User: The target is a cyclic nucleotide-binding domain-containing protein from unclassified Ferrovum.

Target sequence: MTNFNFLVPPFDTLNMEQRRWVSASVDIEYYPEGEVVLSAEDKPNYLLMIIKGHVKHEEGGEISYIYGPDECFDARGIIAGQINGYFKTAEELIVYRIPKLTINKLIASNNEFGSLLFADLSNKLRAREERTSQRELH

Starting nanobody, numbered sequentially: EVQLVESGGGLVQPGGSLRLSCAASGGDFSLEIVGWFRQAPGKEREFVAAINPQSGSRAYADSVKGRFTISADNSKNTAYLQMNSLKPEDTAVYYCAKLWSLGDDDWGQGTLVTVSS

A model of the two together, with the target as the first chain:
Amino acid sequence: MTNFNFLVPPFDTLNMEQRRWVSASVDIEYYPEGEVVLSAEDKPNYLLMIIKGHVKHEEGGEISYIYGPDECFDARGIIAGQINGYFKTAEELIVYRIPKLTINKLIASNNEFGSLLFADLSNKLRAREERTSQRELH
Amino acid sequence: EVQLVESGGGLVQPGGSLRLSCAASGGDFSLEIVGWFRQAPGKEREFVAAINPQSGSRAYADSVKGRFTISADNSKNTAYLQMNSLKPEDTAVYYCAKLWSLGDDDWGQGTLVTVSS
Repeated sequence: MTNFNFLVPPFDTLNMEQRRWVSASVDIEYYPEGEVVLSAEDKPNYLLMIIKGHVKHEEGGEISYIYGPDECFDARGIIAGQINGYFKTAEELIVYRIPKLTINKLIASNNEFGSLLFADLSNKLRAREERTSQRELH
Repeated sequence: EVQLVESGGGLVQPGGSLRLSCAASGGDFSLEIVGWFRQAPGKEREFVAAINPQSGSRAYADSVKGRFTISADNSKNTAYLQMNSLKPEDTAVYYCAKLWSLGDDDWGQGTLVTVSS
């Protein structure tokens, strides 16, 4: 079965049944350029994975990170901590919305998936902070 | 594994309609997420519409919302793009693709839609 891009960590750790949970539960969403996808006040019940496009996470007037294809956001509810600002599209955006219920089910049944997902999201937060003053995205 | 082939393009007058087909072979089509893209001469390829055939979830670019409808028939392993109220700016080569691997070598030859008087 070839569906959803499972060639990238942490999704490459899923067995076929777990892959089916993801494929059966994802929604697809489109956003035009310049649209706010999520803000600090939102409490989404899903994790977004980018199929095509880029999203800027902006905090206090600065870009703290730029998310591209195969990357996931928003880390709230998976990594402890605060998320400020908003996620705004840099171009037309197509995403998968993966229900957090599905993510939690995967974490509970696949320890490696959970560990890698936490590591990925944590590394992006660290890289985001390091890139704030140097990154240019029009 | 799953291979997609577009068909149904042609010449149509403004205001007219066409239905494009995206037929799949190999694998379980109901587990694929299928998208339509188009490329007009001199422009970059742009998103048109997408469907998850299992959930029925659909997405559309703003430029086609209300005029185009994407659907799927899992028994025929086929996705469809119904294009109504066609405009000259809809003229393009239309491609269907598996959304989970955009940017790979999955693009076919496409099907040409020309909207002209």

Expert: All structures and binding outcomes here are computer predictions, not measurements.

User: What is the expected effect of E32M and W100N on binding?

Expert: Essentially none is predicted, so the starting design remains the parent sequence. In CDR3, N100 gives up tryptophan's packing against target N3, F4 and N5, while M32 in CDR1 gains a backbone hydrogen bond to target N3. The loss and gain may offset each other.

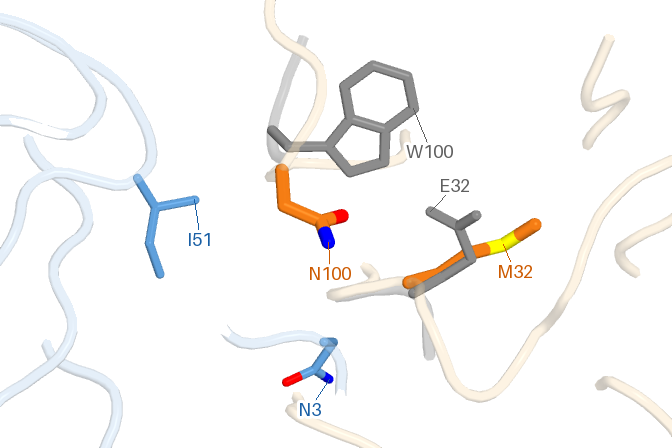
W100N and E32M near target N3 and I51, with old side chains gray, new ones orange and target residues blue. The close-ups each come from a single predicted structure, whose polar contacts are dashed; a bond that most other predictions lack is treated as absent in the text.

User: Where does the A50L and A59N variant stand relative to the parent sequence?

Expert: It is predicted to fall behind. These CDR2 alanines both rest against target I28, and A59 also meets target E29. Larger side chains may not fit, though the variant has no reliable pose to confirm this.

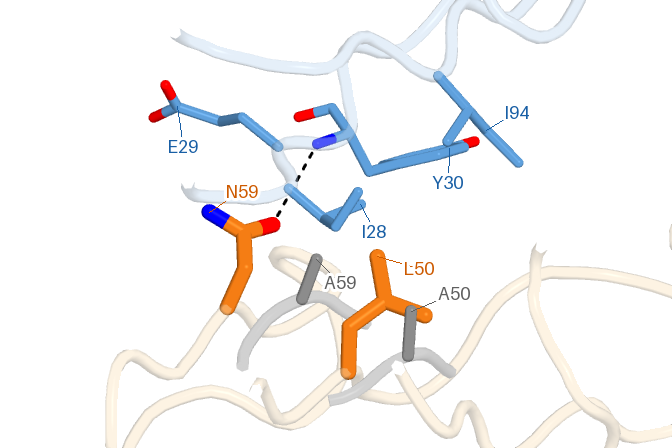
A59N and A50L beside target I28, E29 and Y30.

User: Tighter or looser binding after I51V and L99G?

Expert: Looser, by prediction. The binder's I51, in CDR2, only grazes target I28, whereas L99 in CDR3 lies against the target's own I51. Glycine would remove that hydrophobic contact, a plausible cause, but the variant's placement is uncertain.

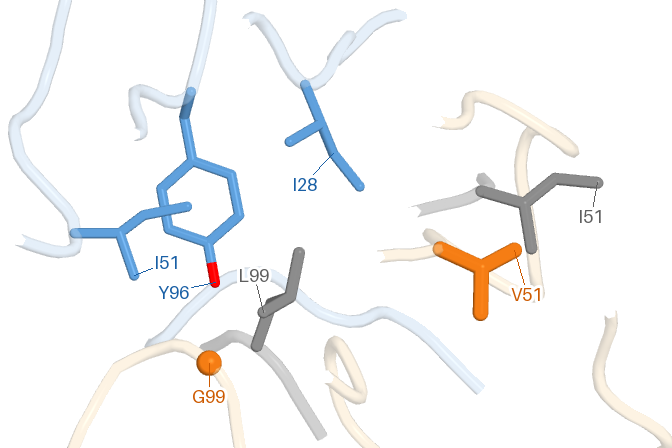
L99G and I51V with target I28, I51 and Y96.

User: Rank E32P with S57I against the parent sequence: which binds more strongly?

Expert: The parent sequence is predicted to. Its E32 brushes target T2 and N3, and S57 in CDR2 touches target D27 and hydrogen-bonds to the backbone of target I28. Isoleucine lacks serine's hydroxyl and proline restricts the loop, but without a dependable pose neither can be singled out.

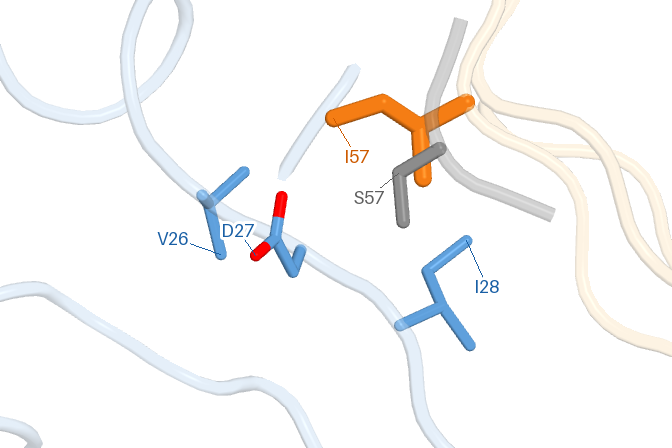
S57I alongside target V26, D27 and I28.

User: Do L99A and L102H reduce affinity?

Expert: Yes, predicted affinity decreases. Both CDR3 leucines cover target I51, and L102 also reaches target K52. The new contacts are unresolved, but small alanine and polar histidine may cover this patch less well.

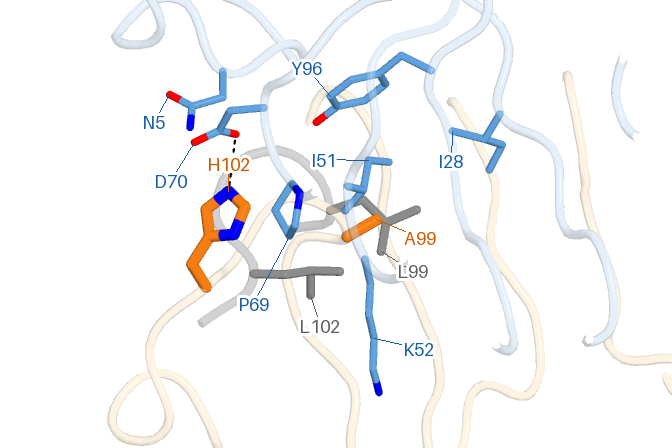
L102H and L99A near target I51, K52 and D70.

User: Should the L31D and I33V variant bind worse than the parent sequence?

Expert: Yes, it is expected to. In CDR1, L31 contacts target M1 and makes a backbone hydrogen bond to target N3, while I33 meets target I28 and Y96. Losing hydrophobic surface could be the cost, although no clear binding mode emerges.

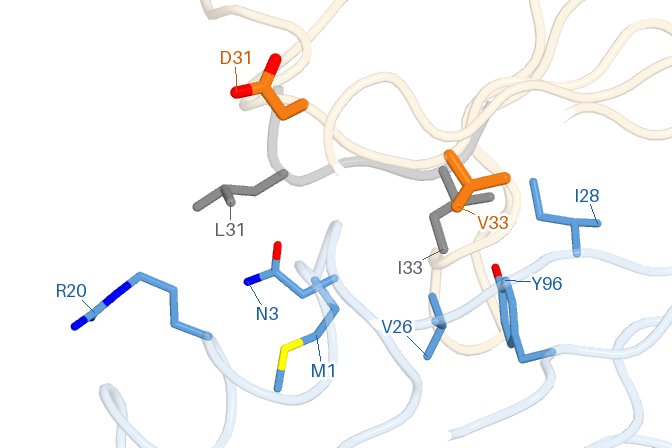
I33V and L31D with target M1, N3, I28 and Y96.

User: What effect should S57I and A59V have?

Expert: They are expected to diminish binding. The binder's small S57 and A59 lie along the target strand from D27 to E29. The variant cannot be placed reliably, but branched side chains may crowd this strand, consistent with the earlier enlargements at both positions.

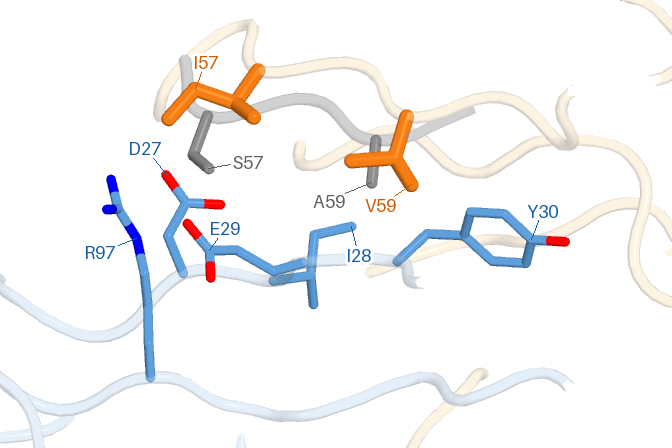
A59V and S57I beside target D27, I28 and E29.

User: Where does N52D with Q54G stand?

Expert: Far ahead in predicted binding, and it becomes the parent sequence. Before the change, N52 in CDR2 hydrogen-bonds to the target backbone at S23 and V26, and Q54 leans on target A24. Afterwards the pose shifts: D52 hydrogen-bonds to target T2, N3 and Y96, while G54 only skims target M1 and N3. Binder F37 gains contact with target K52 and binder S55 with target T2, as binder I33 and A50 leave target I28.

Aspartate's carboxylate plausibly suits this cluster of hydrogen-bond donors, and glycine may give it room to approach, but their contributions cannot be separated.

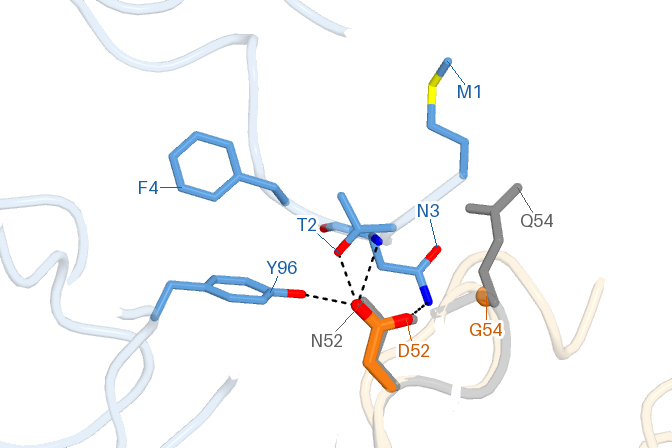
N52D and Q54G with target M1, T2, N3 and Y96.

User: Tighter or looser with L99G and L102T?

Expert: Much looser, as modelled. G99 loses leucine's packing against target I51 and I94, and binder F37 and W100 lose theirs against target K52 and N5, respectively. Position 102 has no lasting contact either way, which suggests the missing L99 side chain matters more.

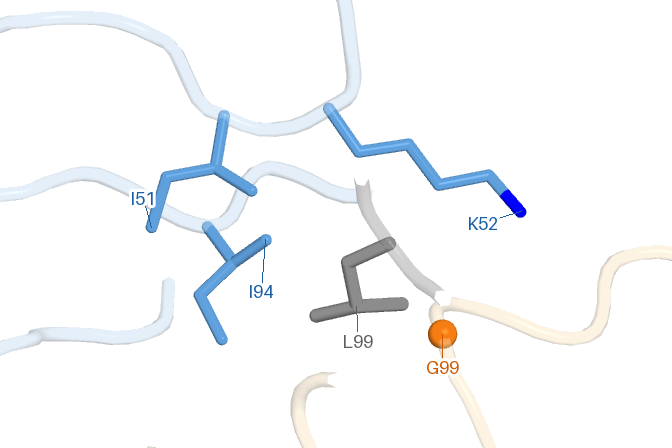
L99G near target I51, K52 and I94.

User: Which binds more strongly, G54L with D105Y or the parent sequence?

Expert: The parent sequence, according to the prediction. Yet L54 settles against target M1, T2 and N3, which glycine hardly reaches, and Y105 in CDR3 adds packing against target K52. These added contacts do not explain the decline.

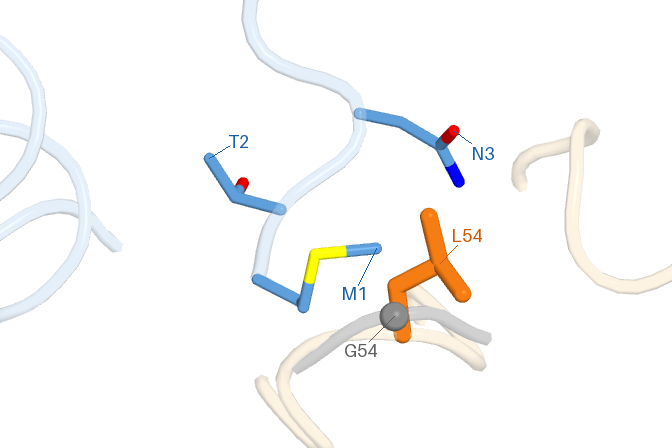
G54L beside target M1, T2 and N3.

User: Do E32Y and R58T lower affinity?

Expert: No, predicted affinity rises, and both are carried into the parent sequence. Their own contacts offer little explanation: position 32 keeps its backbone hydrogen bond to target N3, and position 58 in CDR2 still just brushes target I28.

The benefit may be indirect. Binder S101 gains a hydrogen bond to target D70, L99 meets target K52, and F29 replaces S30 in bonding to target N3. Meanwhile, binder D52 loses a bond to target N3, and A61 leaves target Y30.

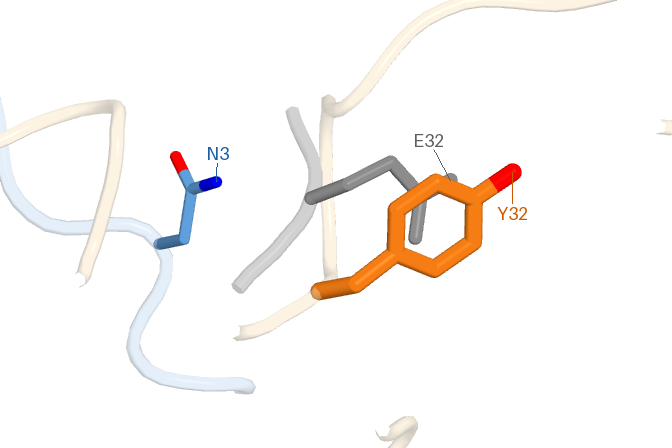
E32Y next to target N3.

User: Should W100N with D104W bind worse?

Expert: Yes, far worse in the prediction. N100 loses tryptophan's faint contact with target N5, while W104 in CDR3 reaches target I94, unlike the aspartate. Elsewhere, binder I33 and F37 part from target Y96 and K52, respectively, and new hydrogen bonds apparently fail to compensate.

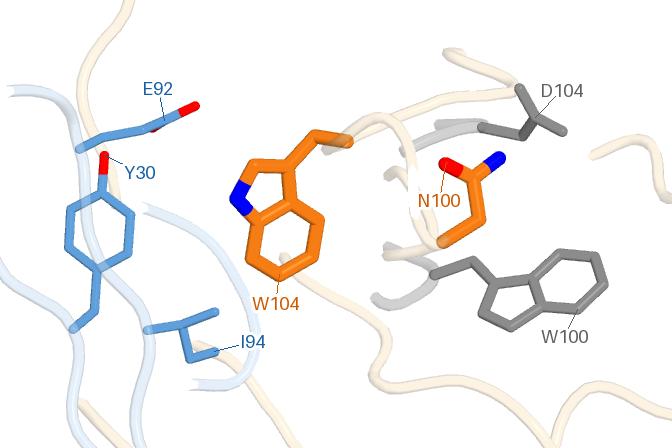
D104W and W100N with target Y30, E92 and I94.

User: What is expected from Y32L and G54H?

Expert: A large loss of predicted binding. L32 loses the backbone hydrogen bond to target N3, as does binder F29, and H54 presses against target M1 and T2. Binder E46 also comes near the similarly charged target E92. As with G54L, bulk at position 54 may disturb the fit, though neither variant isolates it.

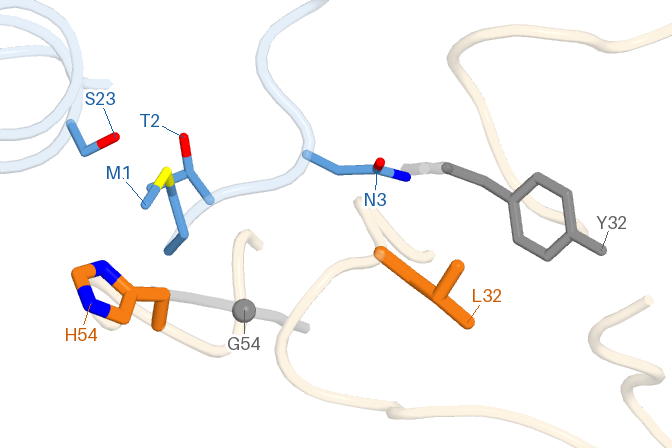
G54H and Y32L near target M1, T2 and N3.

User: Where does P53A with D104W stand against the parent sequence?

Expert: It is predicted to be far behind. P53 in CDR2 only grazes target N3, D104 has no stable target contact, and the variant's pose is uncertain. Direct contacts explain little here, though either residue might support its loop's shape.

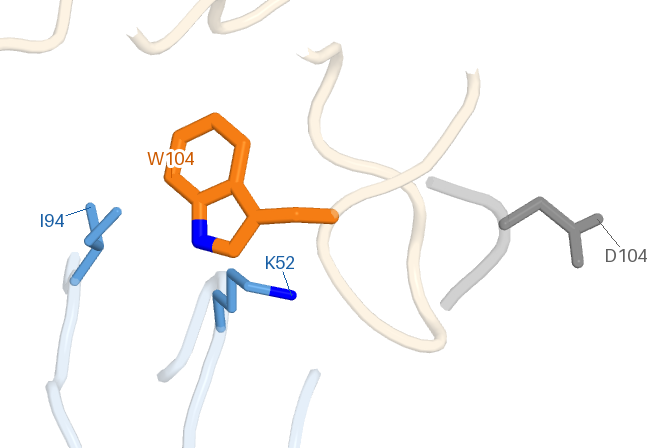
D104W overlaid on the parent pose near target K52 and I94.

User: Tighter or looser after I33V and V34M?

Expert: Neither, by prediction, so the parent sequence stays. In CDR1, V33 keeps isoleucine's contacts with target I51 and Y96, and position 34 stays off the interface. A slightly smaller hydrophobic side chain seems sufficient at position 33.

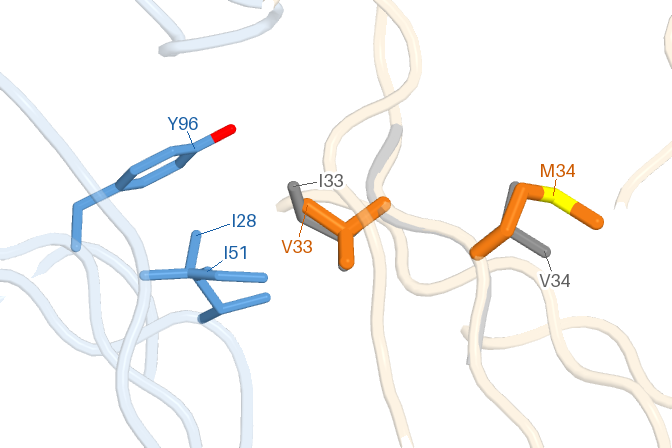
I33V and V34M with target I28, I51 and Y96.

User: How does L31D with D104W rank against the parent sequence?

Expert: The parent sequence is predicted to bind far more strongly. Its L31 now makes only a glancing contact with target N3, and D104 has no steady partner on the target. With no trustworthy pose for the variant, the cause remains open.

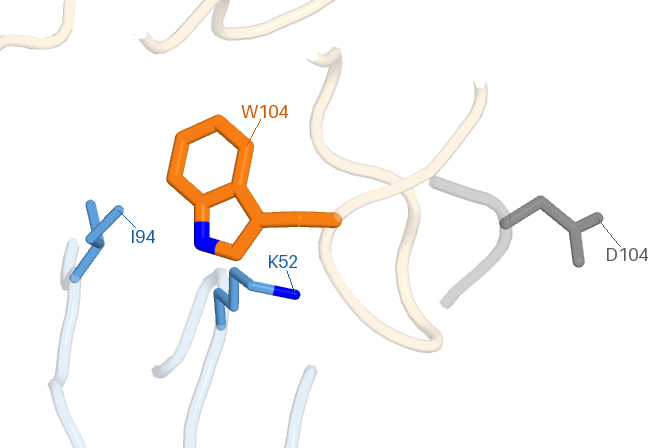
D104W superimposed on the parent pose beside target K52 and I94.

User: Do L102P and D104W reduce affinity?

Expert: Yes, predicted affinity drops sharply. L102 lightly touches target N5, V8 and D70, and the new contacts cannot be assigned. Proline may distort CDR3, but every variant containing D104W fares much worse, making it a shared suspect that is never tested alone.

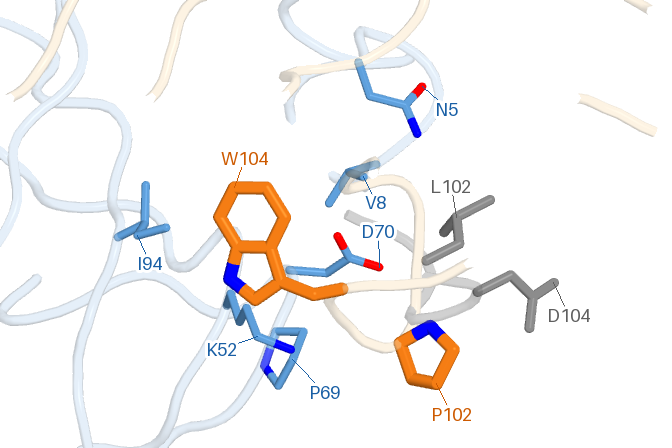
D104W and L102P overlaid on the parent pose near target N5, K52, D70 and I94.

User: Which design is best overall, and what does this target want from a binder?

Expert: The best carries E32Y, N52D, Q54G and R58T. It is predicted to bind far better than the start, with moderate confidence in its interface.

Final sequence: EVQLVESGGGLVQPGGSLRLSCAASGGDFSLYIVGWFRQAPGKEREFVAAIDPGSGSTAYADSVKGRFTISADNSKNTAYLQMNSLKPEDTAVYYCAKLWSLGDDDWGQGTLVTVSS

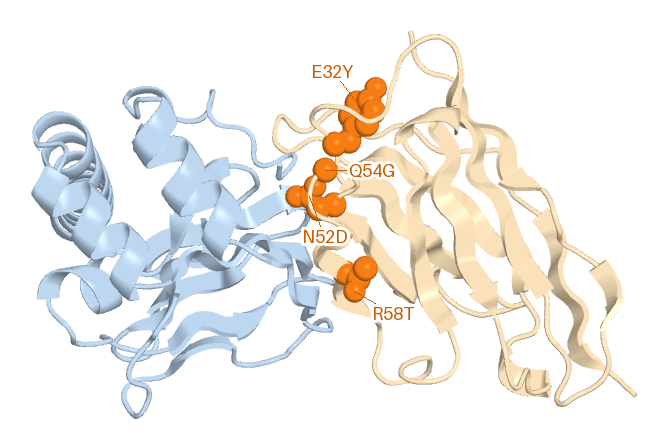
The final complex, with the target pale blue, the binder pale orange and substituted side chains as orange spheres.

The predictions favor hydrogen bonding around the target's N-terminus: binder D52 engages target T2, N3 and Y96, with a small G54 nearby and backbone bonds from F29 and Y32 to target N3. Along the target strand from D27 to E29, they favor small binder residues, S57 and A59.

They also favor hydrophobic packing, with isoleucine or valine at binder position 33 against target I51 and Y96, framework F47 against target Y30 and I94, and binder F37 and L99 against target K52. Polar CDR3 residues complete the interface, S101 hydrogen-bonding to target N5 and D70, and D105 forming a salt bridge with target K52.

Since all substitutions come in pairs, the cautions are inferences: avoid bulk at binder positions 54, 57 and 59, shortening L99, and tryptophan at 104.